Mutating an antibody Fv against a Rhizobium DUF982 protein

The starting design is an antibody Fv that sits mostly on the loops of its target, a DUF982 domain-containing protein from an unclassified Rhizobium. All structures and binding outcomes here are computed predictions, and none comes from an assay.

Target, possibly one domain of the full protein: MDPKRWSRPIYFQASRYGEFRTVTNTSEAATALNTAWPIDRGRSLKTAKRTCQQVLSGKRPPSEARNAFIAAAVEANVYVKER

Starting Fv: VH: QVQLPESGPRLVKPSETLSLTCSVSGELSPNTRDLFTWIRQHPGKGLEWIGNIGPRGGSKYSPSLKTRLTISIDTSKNQFYLRLNSATAADTAVYYCARLVKVYYEETQPITIMDVWGQGTTVTVSS VL: DIVMTQSPLSLPVTPGEPASISCRSSQSLLDSKGNNQLDWYLQKPGQSPQLLIYLASKRFSGVPDRFSGSGSGTYFTLKISRVEAEDVGVYYCMQVLPSPDTFGQGTKVEIK

Predicted complex (target, then binder):
Amino acid sequence: MDPKRWSRPIYFQASRYGEFRTVTNTSEAATALNTAWPIDRGRSLKTAKRTCQQVLSGKRPPSEARNAFIAAAVEANVYVKER
Amino acid sequence: QVQLPESGPRLVKPSETLSLTCSVSGELSPNTRDLFTWIRQHPGKGLEWIGNIGPRGGSKYSPSLKTRLTISIDTSKNQFYLRLNSATAADTAVYYCARLVKVYYEETQPITIMDVWGQGTTVTVSS
Amino acid sequence: DIVMTQSPLSLPVTPGEPASISCRSSQSLLDSKGNNQLDWYLQKPGQSPQLLIYLASKRFSGVPDRFSGSGSGTYFTLKISRVEAEDVGVYYCMQVLPSPDTFGQGTKVEIK
């Protein structure tokens, strides 16, 4: 399965006190959004889940999943960094 | 200084909707990163987390309540709301709102703590 | 859900004596950086809860240094080195993992 890699990774805080995790591809982003995400209701979350699915199926470029993931993180009050 | 007074009817009939308001004395804006939380305390029992909401409307609900629960926010009024449908005697409690705020640990790592609580409001569901 | 179990549930104390409260979690609260995701709260009579300790051991701003938190993984302790009359109330531990926040049942500290 092609994970649809990103040219620049995103680092996000996985819990309120937890360490940062690195997200380097759309598959990892989809996993984060679908498991243990801090919110379960939100427009940006819904869009990010759908965008990740469309990217993984080859319908959209990986950069769109990366951007949607950042928006979902902002919506969820999840701290993110870019490298 | 942030204050979080809760308000709403103190008595609710069984099967009706419990509705509460938390008024935030500070600004609620899309640029704040704070979350706001509802917590309740049952008579003679401990504390129970209900759910949270951010200024952009992202929220999470307690699994045990989510089928009856709506949490919403109105940033123009600096208020957020709790609605709990189909009230029963088990919903009798003191209801608190609280702020989840980011603070920095070890200079660069933000952590989130619940630093300010409202005074609480007692709701009785009487049958 | 993570179950938090406190002991004792009632703790009568004499002013000036130490007090110790334990909290046990149904699963580890330790992350890979060595941080324990546990807070302690005090609810004084007639008041709302107030934060005492975060990250298992860090005192919140304004909390006296007679309060200390320790422990790791699944077992945590809050200690009061010398209980004062103002320390009476119900003490709660709370876990802050990505599951729903859950609290212990509370420990009532009162003057005997």

Numbering is sequential along each chain, without an antibody scheme, and binder residues are marked heavy or light. Target R16 and Y17 lie between CDR-H3 and the light chain, where light D101 forms a salt bridge with the arginine and light D39 hydrogen-bonds to the tyrosine. CDR-H2 runs along target W37 to R41, while CDR-H1 and CDR-H3 both reach target N77. Each step mutates the template, meaning the best design so far.

1. Heavy R56->F and K60->R are both in CDR-H2. Heavy R56 grazes target V74 and E75, while heavy K60 hydrogen-bonds to the target W37 backbone and lies along P38, I39 and D40. The pair ranks far lower, with no reliable placement on the target, and is dropped. The broader arginine tip may fit the lysine's site poorly, or phenylalanine may be a poor neighbor for acidic target E75.

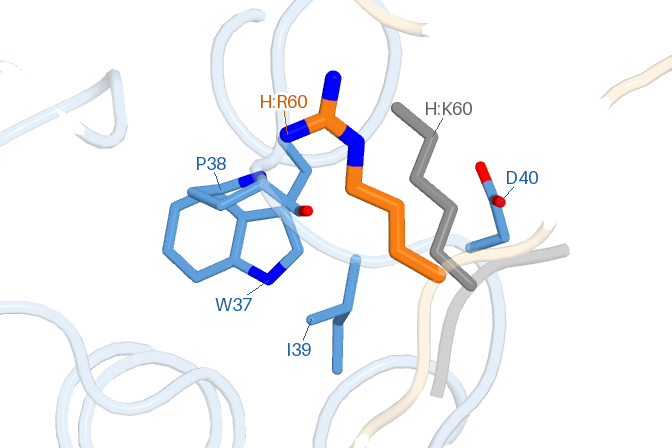
Heavy K60->R by target W37, P38, I39 and D40, with the old side chain gray, the new one orange and target residues blue. Throughout, dashed lines are the polar contacts of just the one model drawn; the text counts only contacts that most of the models share.

2. Light D39->M replaces the CDR-L1 aspartate that rests against target Y17 and hydrogen-bonds to it. Computed binding goes down sharply, so the aspartate stays. No dependable complex emerges, plausibly because the longer, nonpolar methionine cannot replace a carboxylate as the tyrosine's partner.

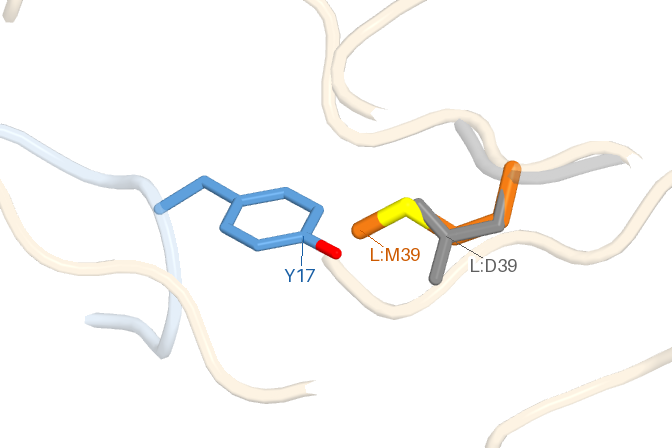
Light D39->M near target Y17, overlaid on the template's pose.

3. Heavy S59->R changes a CDR-H2 residue whose backbone pairs with that of target D40 and R41. The mutation is computed to be strongly unfavorable and is discarded. The binding mode becomes uncertain. Backbone pairing needs a close approach, which a long cation beside target R41 probably hinders.

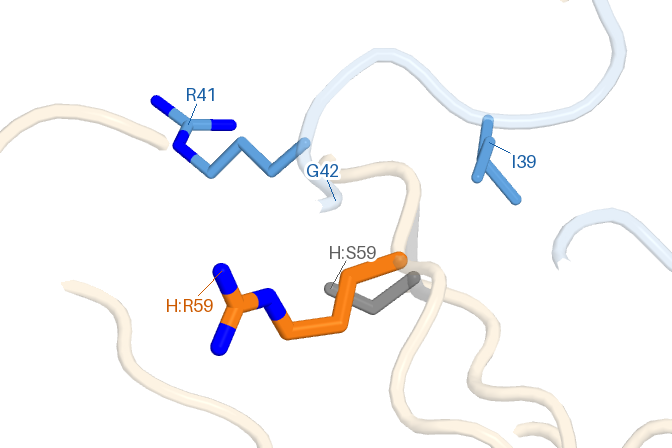
Heavy S59->R with target I39, R41 and G42.

4. Heavy G58->W comes with heavy K102->T. The CDR-H2 glycine just brushes target I39, R41 and E75, and the CDR-H3 lysine hydrogen-bonds to the target N77 backbone. This variant ranks far below the template, which stands. Its placement is unreliable. Tryptophan may crowd a tight spot and threonine may be too short to reach the target, but the two effects cannot be separated.

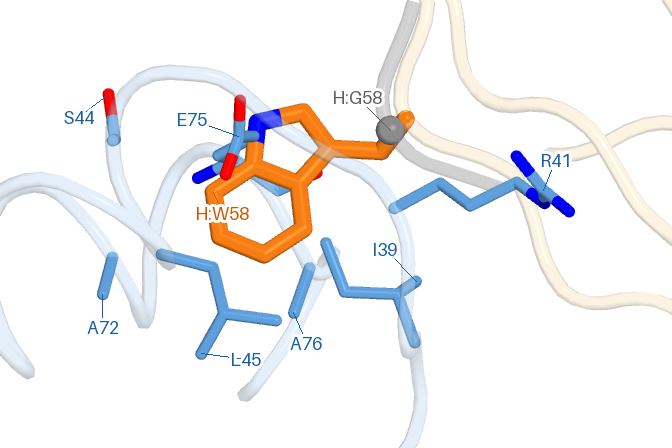
Heavy G58->W overlaid on the template's pose, among target I39, R41, S44, L45, A72, E75 and A76.

5. Light S32->T adds a methyl group to a CDR-L1 serine that hydrogen-bonds to target E19. Computed binding is essentially unchanged, and serine is retained. Threonine only skims that glutamate, and heavy K60 loses contact with target P38, which suggests that neither interaction contributes much.

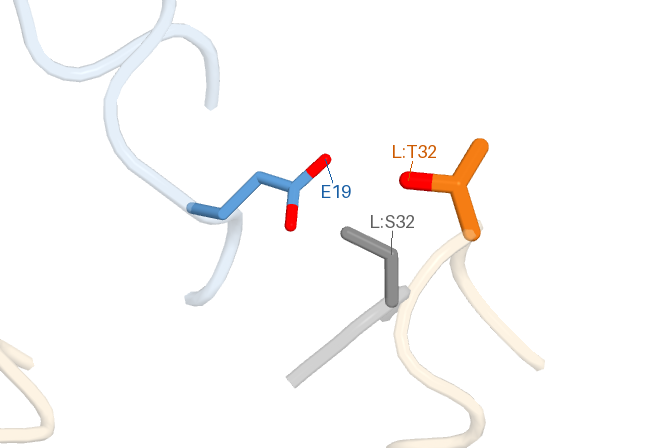
Light S32->T beside target E19.

6. Heavy Y104->D and T108->E put two acids into CDR-H3. The tyrosine has only a glancing contact with target Y79, and the threonine has no consistent partner. The pair is predicted to boost binding and becomes the template. Neither acid holds a steady target contact, but heavy R56 now rests on target E75, heavy Q109 meets target F20, and light N35 hydrogen-bonds to the target Y17 backbone. The benefit may be indirect, through loop shape or overall charge, and cannot be assigned to either mutation.

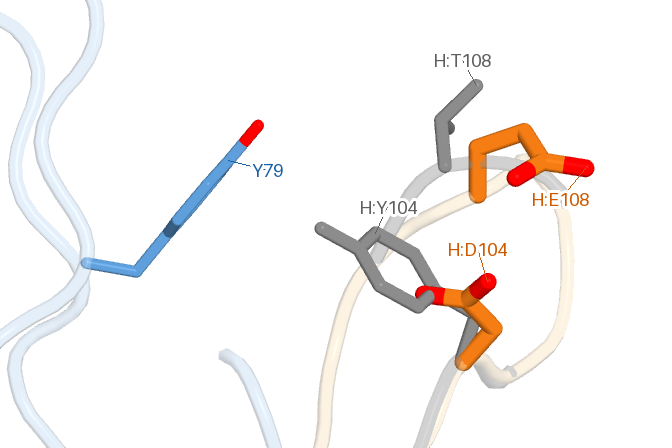
Heavy Y104->D and T108->E with target Y79.

7. Heavy P110->L alters a CDR-H3 proline that lies against target Q13 and Y79 and hydrogen-bonds to Q13 through its own backbone. Computed binding goes down, and proline stays. Leucine keeps that bond and the Y79 contact, and heavy E108 gains a salt bridge to target K81, but the close fit against Q13 and the light N35 bond to target Y17 are lost. Proline's ring probably helps hold the loop in shape.

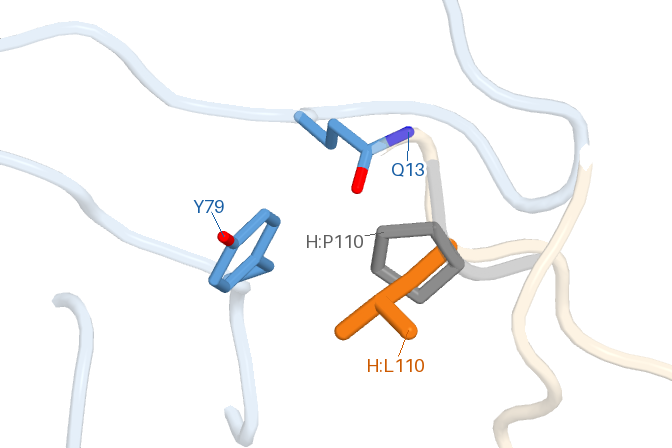
Heavy P110->L with target Q13 and Y79.

8. Heavy K102->Q is combined with heavy P110->L, changing both the lysine bonded to the target N77 backbone and the proline on target Q13 and Y79. The combination is predicted to diminish binding greatly and is not kept. No clear binding mode remains. Since leucine alone costs less, glutamine seems to add harm in this background, perhaps through its shorter reach or missing charge.

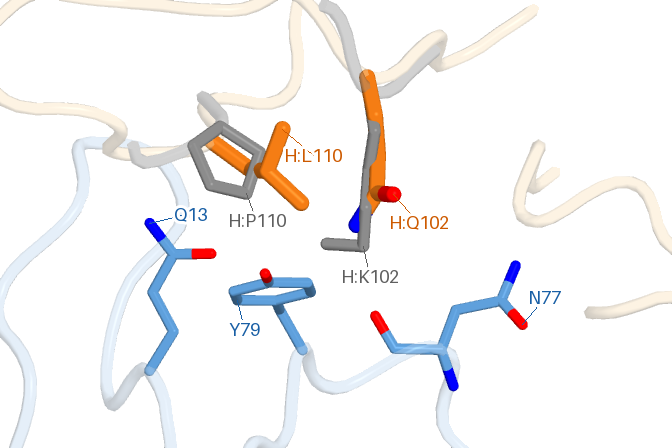
Heavy P110->L and K102->Q overlaid on the template's pose, with target Q13, N77 and Y79.

9. Heavy R56->N is paired with light Q37->Y in CDR-L1. The arginine leans on the target helix at V74 and E75, and the glutamine touches target Y17. The result ranks about level with the template, so neither is adopted. Asparagine hardly reaches the helix, whereas the new tyrosine sits against target S15 and Y17 and hydrogen-bonds to S15 and the G18 backbone. A gain may offset a loss, or both changes may matter little.

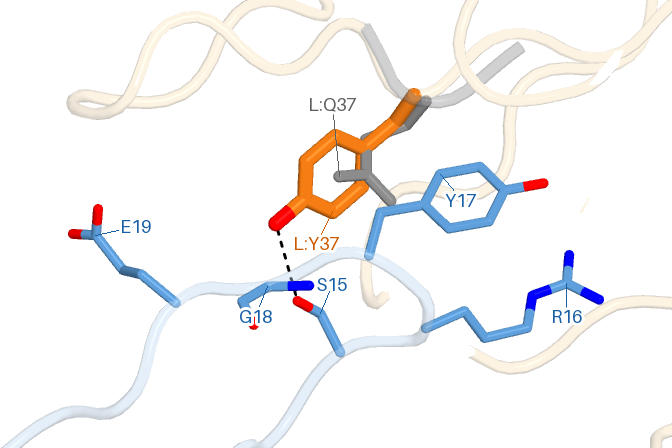
Light Q37->Y with target S15, R16, Y17, G18 and E19.

10. Heavy L100->V shortens a CDR-H3 side chain that lies against target R16. Computed binding drops steeply, and leucine is kept. Valine has no lasting target contact, heavy K102 fits less closely against target N77, and light N35 loses its bond to target Y17. Leucine's length likely supports both the arginine and the surrounding loop arrangement.

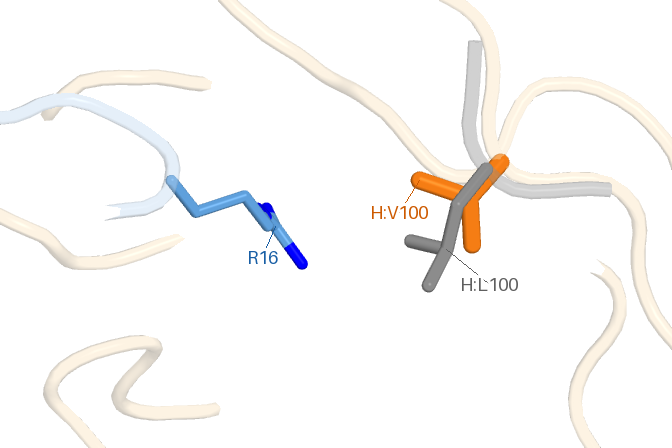
Heavy L100->V near target R16.

11. Heavy P110->V and light P98->A remove two prolines, the first on target Q13 and Y79 and the second, in CDR-L3, on target A36. Together they are computed to be very unfavorable, leaving the template as it is. The Fv finds no convincing position. Both loops may loosen, though the light mutation's share is unknown.

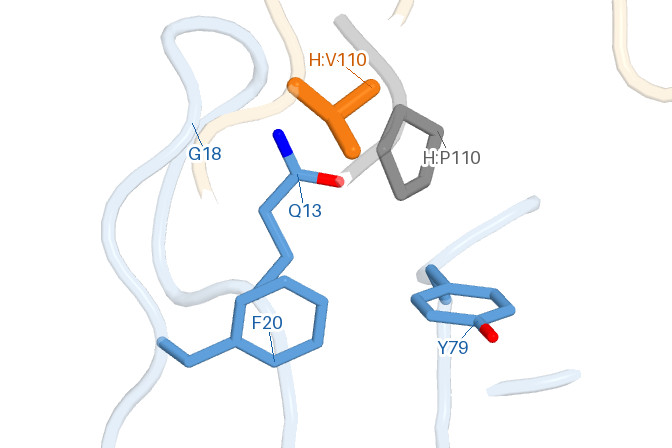
Heavy P110->V with target Q13, G18, F20 and Y79.

12. Heavy K102->R swaps the cation that touches target N77 and bonds to its backbone. Predicted binding holds about steady, and lysine remains. Arginine preserves those contacts while adding a hydrogen bond to the N77 side chain and contact with target Y79. A long, positive donor seems sufficient here, and the extra contacts bring no evident benefit.

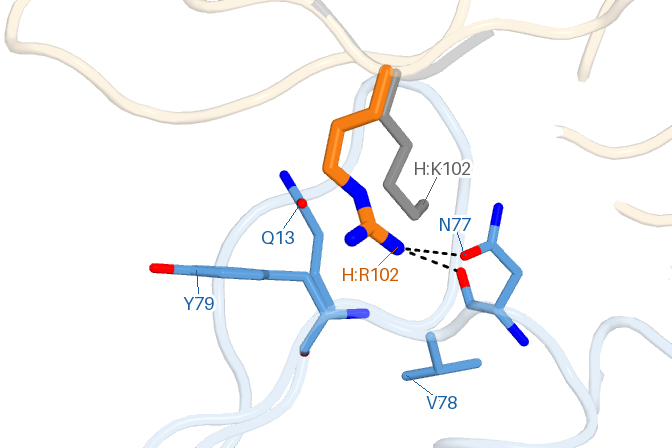
Heavy K102->R with target Q13, N77, V78 and Y79.

13. Heavy M114->E puts an acid at the base of CDR-H3, where methionine only just reaches target R16. The variant ranks much lower and is set aside. The Fv shifts: the backbones of heavy E114 and V101 bond to target R16, heavy K66 forms a salt bridge with target D40, and heavy R33 meets target Y79. Meanwhile heavy L35 leaves target N77, heavy R56 leaves target E75, and heavy S59 loses its backbone pairing with target R41. Methionine may be an internal support that a charge disrupts.

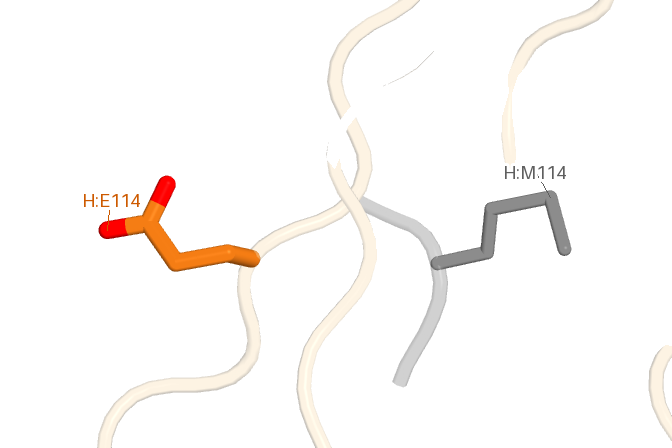
Heavy M114->E, with the earlier binder overlaid on the new pose and no target residue near enough to draw.

14. Heavy K60->G and P110->A trim the lysine lying along target I39 and D40 and the proline against target Q13 and Y79. Computed binding falls a long way, so neither carries forward. With no trustworthy pose to inspect, lost side-chain contact and greater flexibility in two loops are only a reasonable guess at the cause.

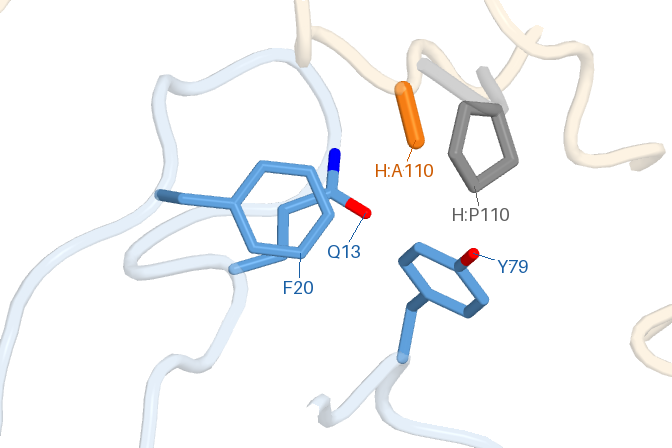
Heavy P110->A with target Q13, F20 and Y79.

15. Heavy G58->R accompanies heavy P110->N. The glycine lightly contacts target I39, R41, G42 and E75, and the proline rests on target Q13 and Y79. The pair is predicted to diminish binding severely and is rejected. The complex is poorly defined. Arginine may crowd or repel target R41, while asparagine lacks proline's constraint, and either could contribute.

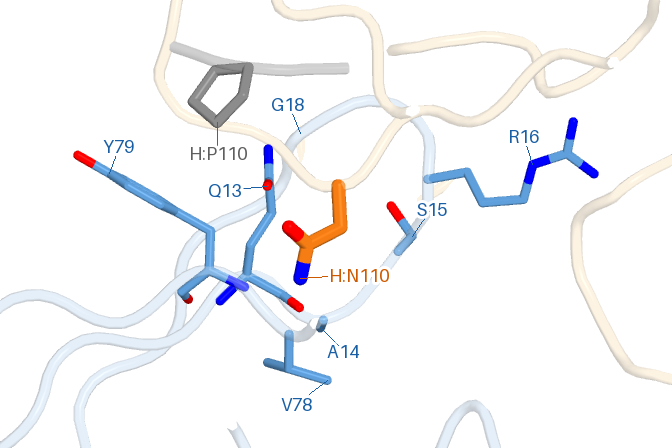
Heavy P110->N overlaid on the template's pose, with target Q13, A14, S15, R16, G18, V78 and Y79.

16. Heavy Q109->R is made with light Q37->Y. The heavy glutamine, in CDR-H3, touches target F20 and bonds to the G18 backbone, while the light one contacts target Y17. This pair ranks higher and becomes the template. Arginine bonds to the target Y17 backbone, tyrosine repeats its step 9 contacts with target S15, Y17 and G18, and light P98 gains contact with target S15. The two chains may enclose this loop better, but neither mutation is tested alone, so the credit belongs to the pair.

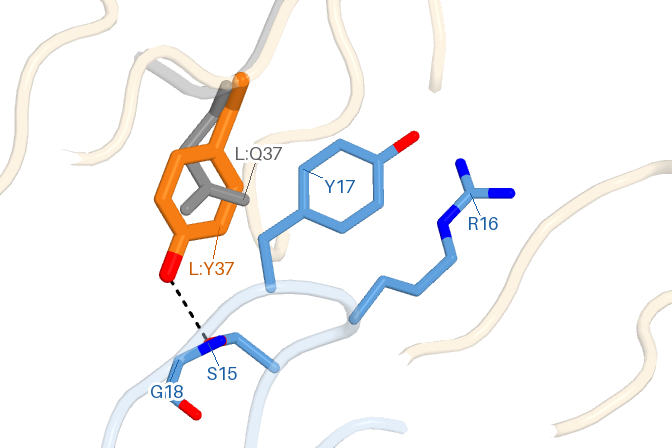
Light Q37->Y with target S15, R16, Y17 and G18.

17. Heavy T112->S removes a methyl group from a CDR-H3 residue that lies against target R16 and pairs with it backbone to backbone. The change is computed to be highly unfavorable, and threonine stays. Serine keeps both interactions, and heavy P110 even gains contact with target F20, so the contacts do not explain the result. Threonine's branching may steady the backbone.

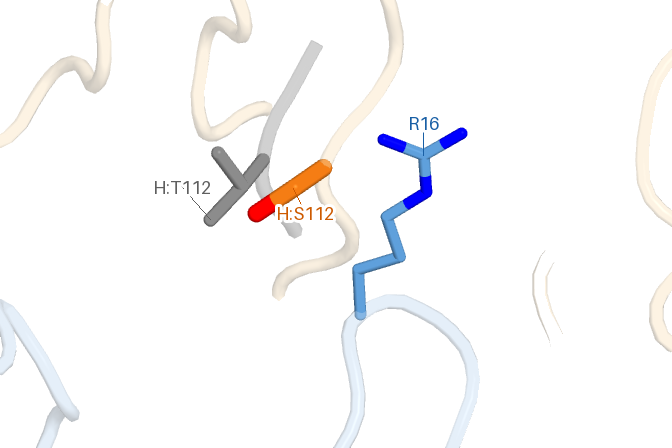
Heavy T112->S beside target R16.

18. Heavy L35->F enlarges a CDR-H1 residue that rests on target N77. Computed binding goes up, and the mutation joins the template. The ring spans target I39, E75, A76 and N77, and heavy R33 gains contact with target V74, although light P98 loses target S15. The broader side chain probably fills space between the target's helix and its I39 loop.

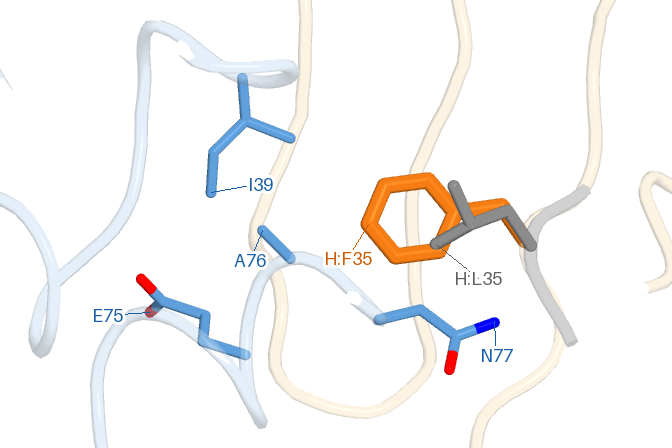
Heavy L35->F with target I39, E75, A76 and N77.

The best design overall is the one from step 18, carrying heavy L35->F, Y104->D, T108->E and Q109->R plus light Q37->Y. It ranks far higher than the start, and its interface is predicted with confidence, including a salt bridge from heavy E108 to target K81.

Final Fv: VH: QVQLPESGPRLVKPSETLSLTCSVSGELSPNTRDFFTWIRQHPGKGLEWIGNIGPRGGSKYSPSLKTRLTISIDTSKNQFYLRLNSATAADTAVYYCARLVKVDYEEERPITIMDVWGQGTTVTVSS VL: DIVMTQSPLSLPVTPGEPASISCRSSQSLLDSKGNNYLDWYLQKPGQSPQLLIYLASKRFSGVPDRFSGSGSGTYFTLKISRVEAEDVGVYYCMQVLPSPDTFGQGTKVEIK

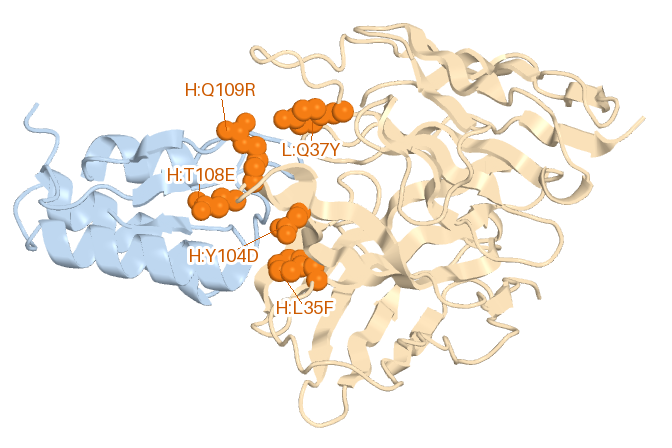
The whole final complex, with the target pale blue, the binder pale orange and side chains that differ from the start as orange spheres.

The predictions favor a binder that closely surrounds target R16 and Y17. That means keeping aspartate at light 39, leucine at heavy 100 and threonine at heavy 112. The light D101 salt bridge and the nonpolar contacts of heavy I111, light L55 and light V96 appear in both the starting and final designs, though no step tests them. Near target N77, the predictions favor phenylalanine at heavy 35 and a long cation, lysine or arginine, at heavy 102, with proline at heavy 110 against target Q13 and Y79. Along target I39 to R41, a small serine at heavy 59 suits the backbone pairing, while the case for heavy G58 and K60 rests only on double mutations. Heavy D104 with E108, and heavy R109 with light Y37, are favored as pairs.

The predictions argue against bulk where CDR-H2 meets the target backbone, an acid at heavy 114, and replacing the proline at heavy 110. They also warn against shortening the side chains beside target R16, where removing a single carbon carries a large computed cost.